Side-chain changes in a minibinder against recombination protein NinB

The binder covered a surface of recombination protein NinB made of two parts: a largely hydrophobic face formed by helices and an aromatic loop, and an exposed strand edge leading into a glycine-rich turn. All structures and binding outcomes described here were predicted by computation, and none came from an assay.

Target sequence: MRSLEQNRMMWANLEDIAQQVVWYGVKLTKDEWKDVLTAALKKQKVVPGIEGGFVVIGARTSKMTVPEMTELIELSTAFGTQQGVKFRAFVDD

Starting binder, 94 residues: SKAKKIMKRYVDKFIKLVEKYIKEMKEKDKKEKKKLKKNLKKLKETKDKEKFTFNFLGVIMEFDKEKAELILEPGPGGSFVAMAEALLLMRSEQ

In the starting model, binder helix 3 lay across the target's helices, strand 3 paired with target Gln44 and Val46, and helix 1 reached target Pro48 and Tyr24. Each variant changed the binder and was compared with the parent sequence, the best design up to that point.

(1) With glutamate in place of Met7 in helix 1 and threonine in place of Ala68 in strand 3, computed binding stayed about level. Both original residues had rested against target Pro48. Glu7 made no lasting contact and Thr68 only grazed the target. Binder Tyr10 also lost some contacts with the turn, while Leu87 gained one with target Gln44, perhaps in compensation.

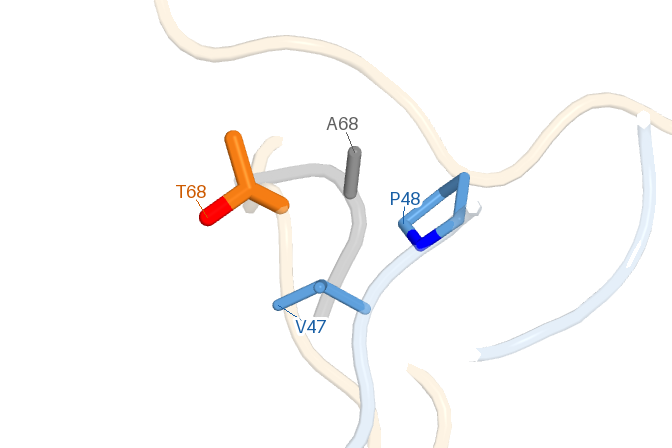
Threonine (orange) in place of binder Ala68 (gray), with target Val47 and Pro48 (blue). Here and below, any dashes link polar atoms that lie close in one sampled model; the text goes by what most predictions agree on, which may be fewer bonds.

(2) Arginine in place of Glu24, in helix 1, scored about the same as the parent sequence. Arg24 lay against target Tyr24, which the glutamate had only brushed, but binder Lys20 lost its contact with that ring. One long side chain appeared to stand in for another.

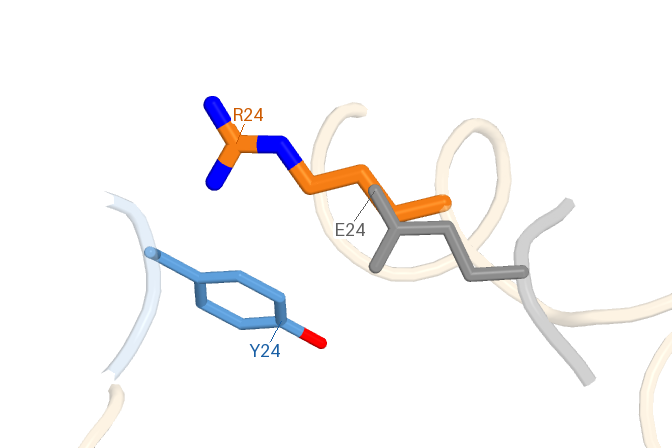
Arginine in place of binder Glu24, with target Tyr24.

(3) Aspartate in place of Glu93, in the C-terminal tail, left the modelled interaction essentially unchanged. The glutamate had only skimmed target Gly52 and Gly53, so the shorter acid probably sacrificed little by making no persistent contact.

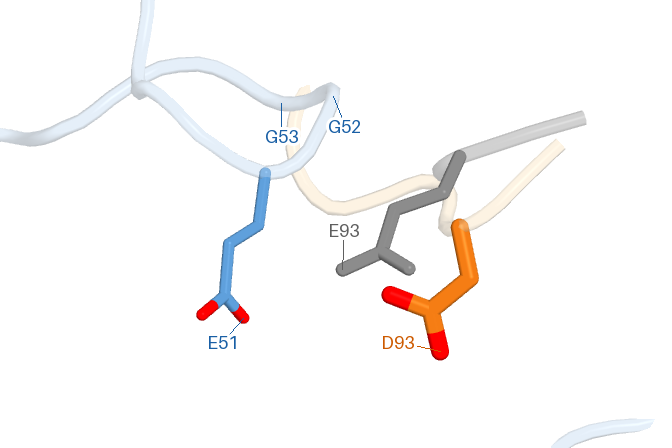
Aspartate in place of binder Glu93, with target Glu51, Gly52 and Gly53.

(4) Arginine in place of Tyr21, in helix 1, came out behind in the prediction. The tyrosine had lightly touched target Tyr24, and the variant could not be placed reliably on the target. So marginal a contact did not by itself explain the loss.

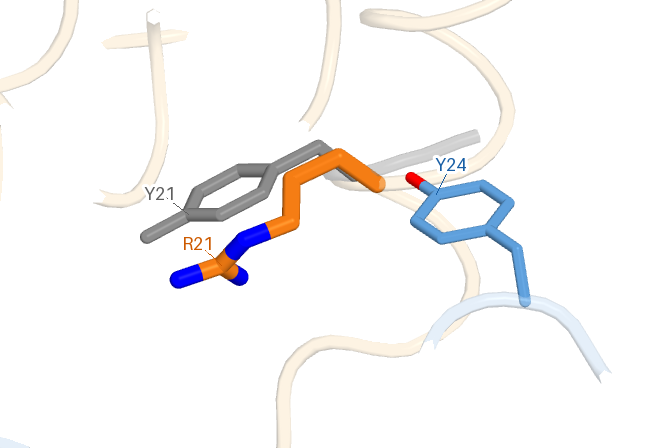
Arginine in place of binder Tyr21, with target Tyr24.

(5) With serine in place of Glu24 in helix 1 and alanine in place of Leu88 in helix 3, computed binding went down sharply. No dependable complex emerged. Leu88 had nestled among target Trp23, Trp33, Val36 and Phe79, whereas Glu24 had hardly reached the target. An emptied hydrophobic pocket was the likelier cause, although the changes were not separated.

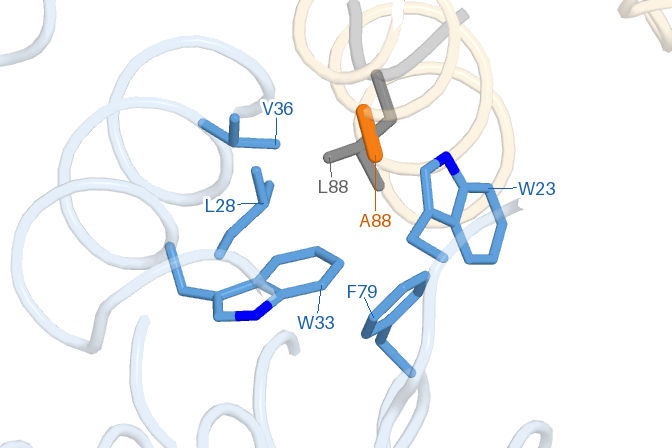
Alanine in place of binder Leu88, with target Trp23, Trp33, Val36 and Phe79.

(6) Glutamine in place of Leu72, in strand 3, was expected to reduce affinity greatly. The leucine had formed a backbone hydrogen bond with target Gln44 and leaned on target Val46; the variant's position was uncertain. Glutamine offers the same backbone groups, which suggested that the pairing needed nonpolar support from the side chain.

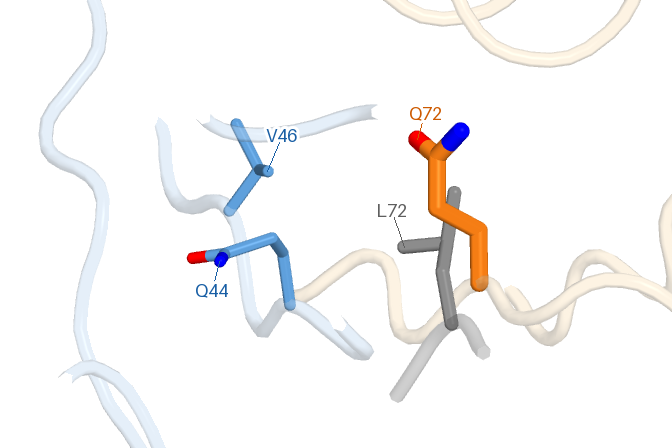
Glutamine in place of binder Leu72, with target Gln44 and Val46.

(7) Leucine in place of Ala84, in helix 3, scored far below the parent sequence. The alanine had sat just within reach of target Val36, Leu37, Ala40 and Phe79, and the variant had no well-defined binding mode. Those light contacts probably marked a tight space with room for little more than a methyl group.

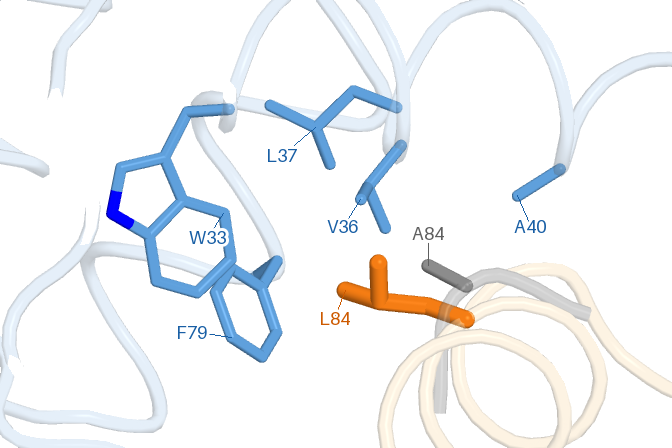
Leucine in place of binder Ala84, with target Val36, Leu37, Ala40 and Phe79.

(8) With phenylalanine in place of Tyr10 in helix 1 and glutamine in place of Leu87 in helix 3, the modelled interaction got weaker. Tyr10 had covered the target's turn, hydrogen bonding to the backbone of Gly49 and Gly52, and Leu87 had covered target Ala39 and Ala40. The new arrangement was unresolved, and the missing hydroxyl, the added polarity or both could have been responsible.

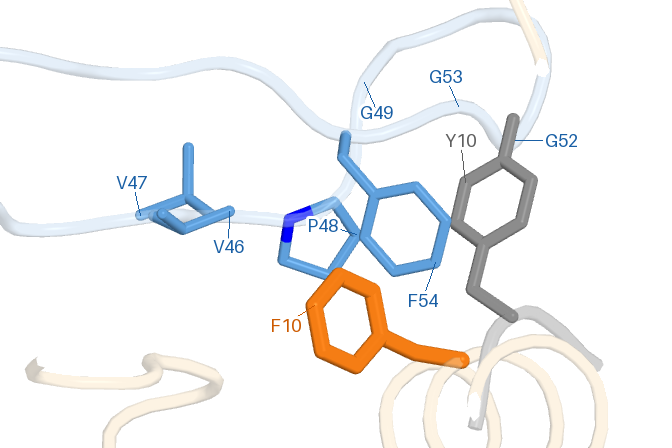
Phenylalanine in place of binder Tyr10, with target Pro48, Gly49, Gly52 and Phe54.

(9) Proline in place of Phe80, in helix 3, came out ahead in the prediction and was carried forward. Phenylalanine had contacted target Leu41 and Leu75, while proline kept only Leu75, so the contacts did not account for the gain. Proline often suits the first turn of a helix and may have steadied this one.

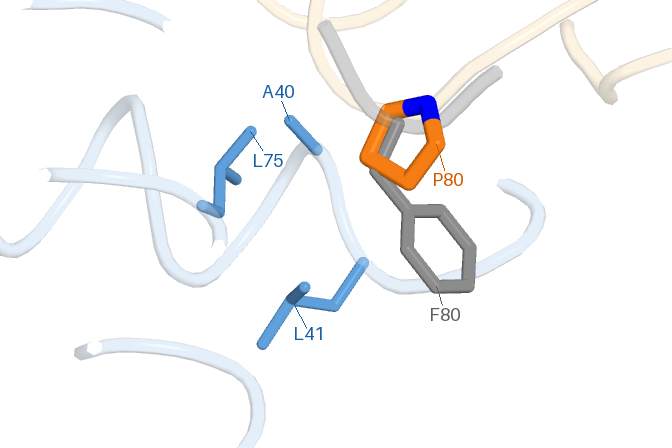
Proline in place of binder Phe80, with target Ala40, Leu41 and Leu75.

(10) Tryptophan in place of Leu88, in helix 3, made the modelled interaction much weaker. Leucine had fitted between target Trp23, Trp33, Val36 and Phe79, but the variant gave no trustworthy complex. The indole ring, though hydrophobic, was presumably too large for this pocket.

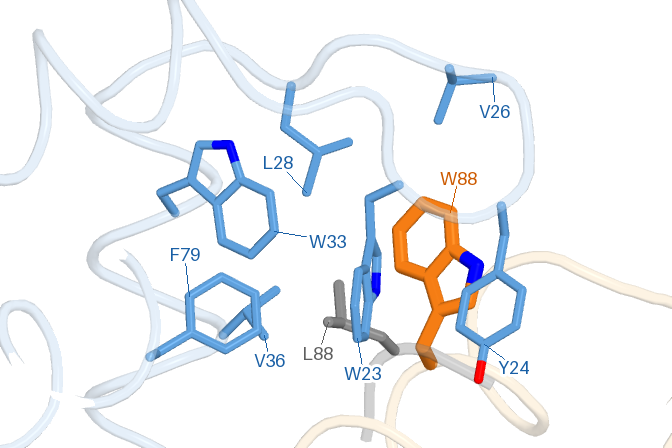
Tryptophan in place of binder Leu88, with target Trp23, Trp33, Val36 and Phe79.

(11) Phenylalanine in place of Tyr21, in helix 1, came out roughly even in the prediction. The ring kept its contact with target Tyr24 and added Trp23, while binder Tyr10 lost touch with target Gly53. Taken with the arginine variant, this suggested that the aromatic ring mattered more than its hydroxyl. The parent sequence kept tyrosine.

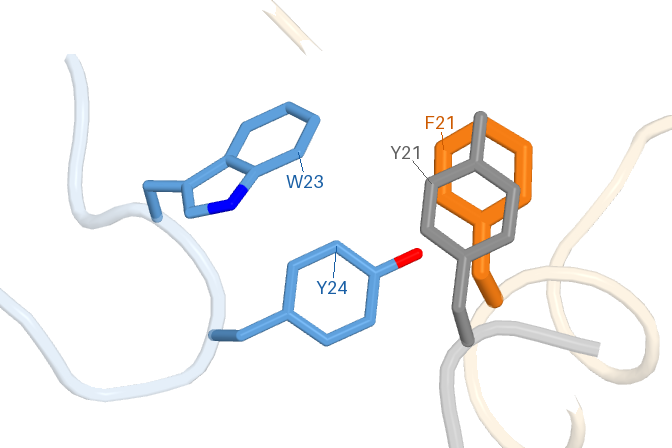
Phenylalanine in place of binder Tyr21, with target Trp23 and Tyr24.

(12) With valine in place of Leu70, in strand 3, computed binding went up markedly, and the variant became the parent sequence. Valine preserved the backbone hydrogen bond and side-chain contact with target Val46 and also reached target Phe54. Beta-branched residues favor strands, which may have firmed up the pairing. Elsewhere, binder Glu73 gained a salt bridge with target Lys43, and binder Glu93 came near the like charge of target Glu51.

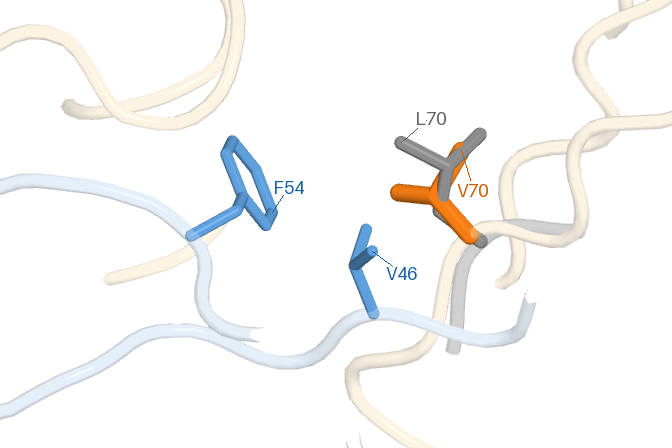
Valine in place of binder Leu70, with target Val46 and Phe54.

(13) Tryptophan in place of Ala84 and tyrosine in place of Leu87, both in helix 3, together scored far below the parent sequence. Both original residues had faced the target helix around Ala40, and the variant could not be positioned with confidence. Crowding at position 84 would agree with the earlier leucine result, but the tyrosine's share remained unknown.

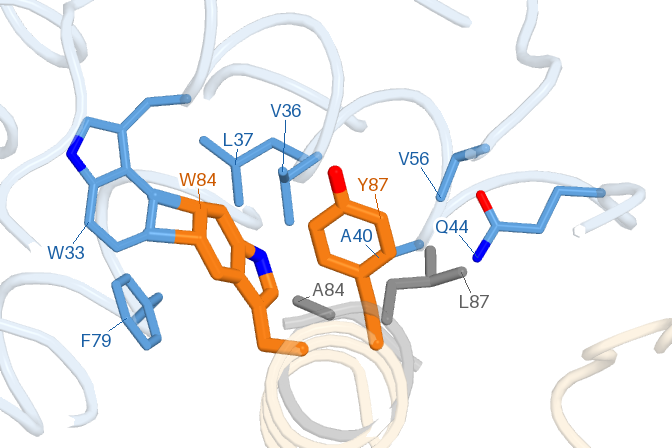
Tryptophan and tyrosine in place of binder Ala84 and Leu87, with target Val36, Ala40, Gln44 and Phe79.

(14) Glutamine in place of Tyr10, in helix 1, was expected to leave affinity much the same and was not retained. Glutamine still touched target Pro48, Gly52 and Phe54, and it hydrogen bonded to the backbone of Gly49 and Gly53 instead of Gly49 and Gly52. An amide apparently served this turn about as well as a phenol.

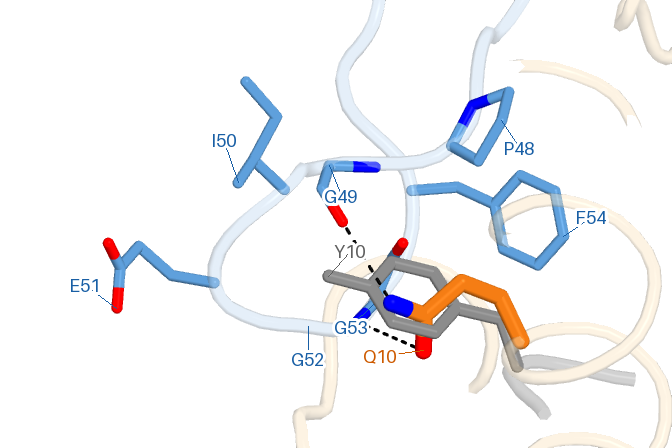
Glutamine in place of binder Tyr10, with target Pro48 through Phe54.

(15) Alanine in place of Arg91, in helix 3, came out far behind in the prediction. Arginine had lain against target Leu28 and formed a salt bridge with target Glu32, whereas alanine merely brushed target Gly53 and Phe54. Losing both charge and reach probably outweighed a contact gained between binder Met90 and target Val46.

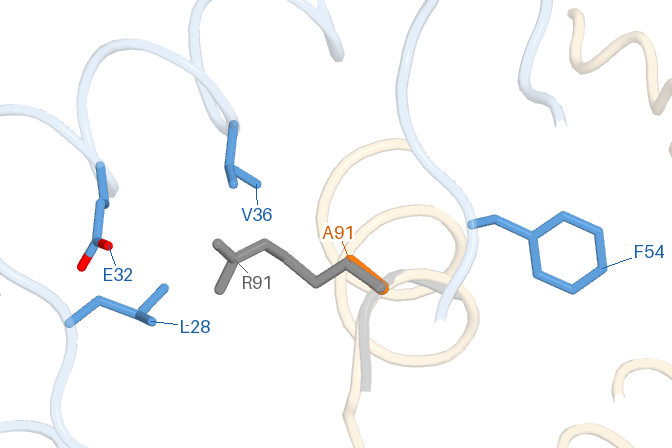
Alanine in place of binder Arg91, with target Leu28, Glu32 and Phe54.

(16) Leucine in place of Ile6 in helix 1 and alanine in place of Glu93 in the tail were together expected to enhance affinity, and both were kept. Position 6 contacted target Pro48 as before. Ala93 removed the negative charge near target Glu51 and formed a backbone hydrogen bond with target Gly53, while binder Gln94 settled against target Gly52. The contacts pointed to the tail, but neither change was tested alone.

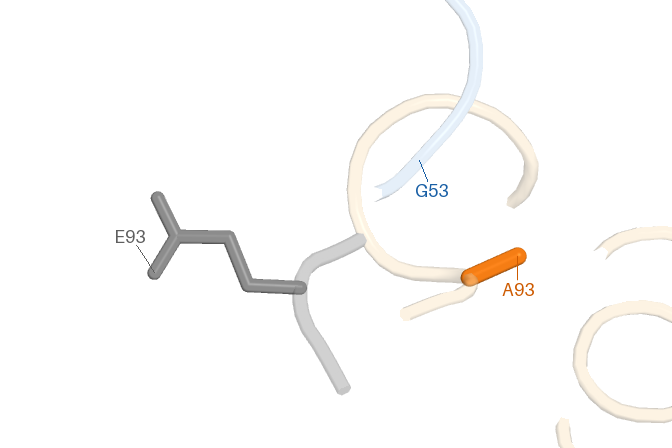
Alanine in place of binder Glu93, with target Gly53 and the old binder overlaid on the new pose.

(17) With tyrosine in place of Leu88, in helix 3, computed binding fell steeply. The leucine's contacts with target Trp23, Trp33, Val36 and Phe79 gave way to an uncertain placement. As with tryptophan, a bulky, rigid ring seemed a poor fit, and burying a hydroxyl may have added to the cost.

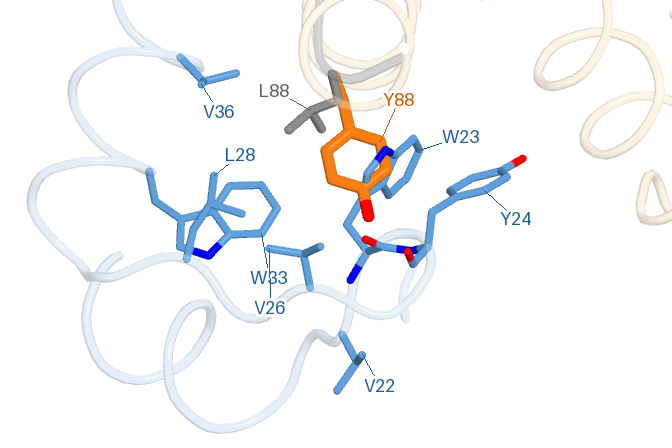
Tyrosine in place of binder Leu88, overlaid on the earlier design's pose, with target Trp23, Trp33 and Val36.

(18) Isoleucine in place of Met7, in helix 1, left the modelled interaction far weaker. Methionine had spanned target Pro48 and Phe54, but isoleucine reached only Pro48. Binder Tyr10 lost its hold on target Pro48 and Gly49, and binder Val70 its side-chain contact with target Val46, although new contacts formed with target Gly53. Because glutamate had been tolerated here in an earlier paired change, disruption by the branched side chain seemed likelier than a strict need for methionine.

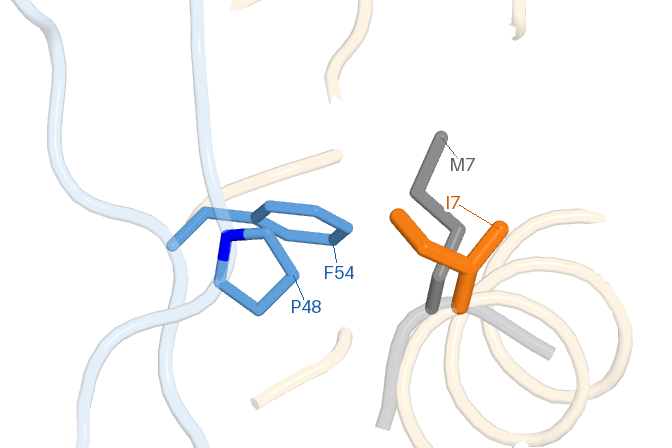
Isoleucine in place of binder Met7, with target Pro48 and Phe54.

The best design was variant 16, which carried Leu6, Val70, Pro80 and Ala93. It scored far above the starting binder, and its interface was predicted with confidence.

Final sequence: SKAKKLMKRYVDKFIKLVEKYIKEMKEKDKKEKKKLKKNLKKLKETKDKEKFTFNFLGVIMEFDKEKAEVILEPGPGGSPVAMAEALLLMRSAQ

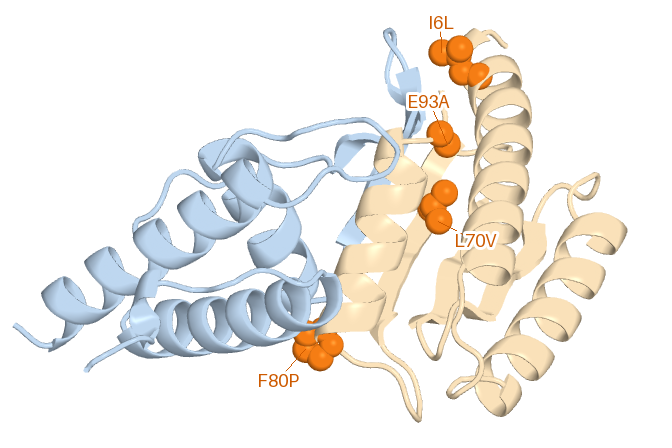
The final complex, with the target pale blue, the binder pale orange and side chains that differ from the start as orange spheres.

On the target's helical face, the predictions favored closely sized nonpolar side chains from binder helix 3: leucine at 88, alanine at 84 and proline at 80, with Leu87 alongside and Arg91 pairing with target Glu32. Along the strand edge, they favored backbone pairing supported by binder Val70 and Leu72. At the turn, they favored a hydrogen-bonding side chain at binder position 10, methionine over isoleucine at 7 and, jointly with Leu6, an uncharged alanine at 93. An aromatic ring suited binder position 21. The predictions disfavored added bulk at 84, large rings or probably a very small residue at 88, a polar side chain at 72, and loss of the long, positive side chain at 91.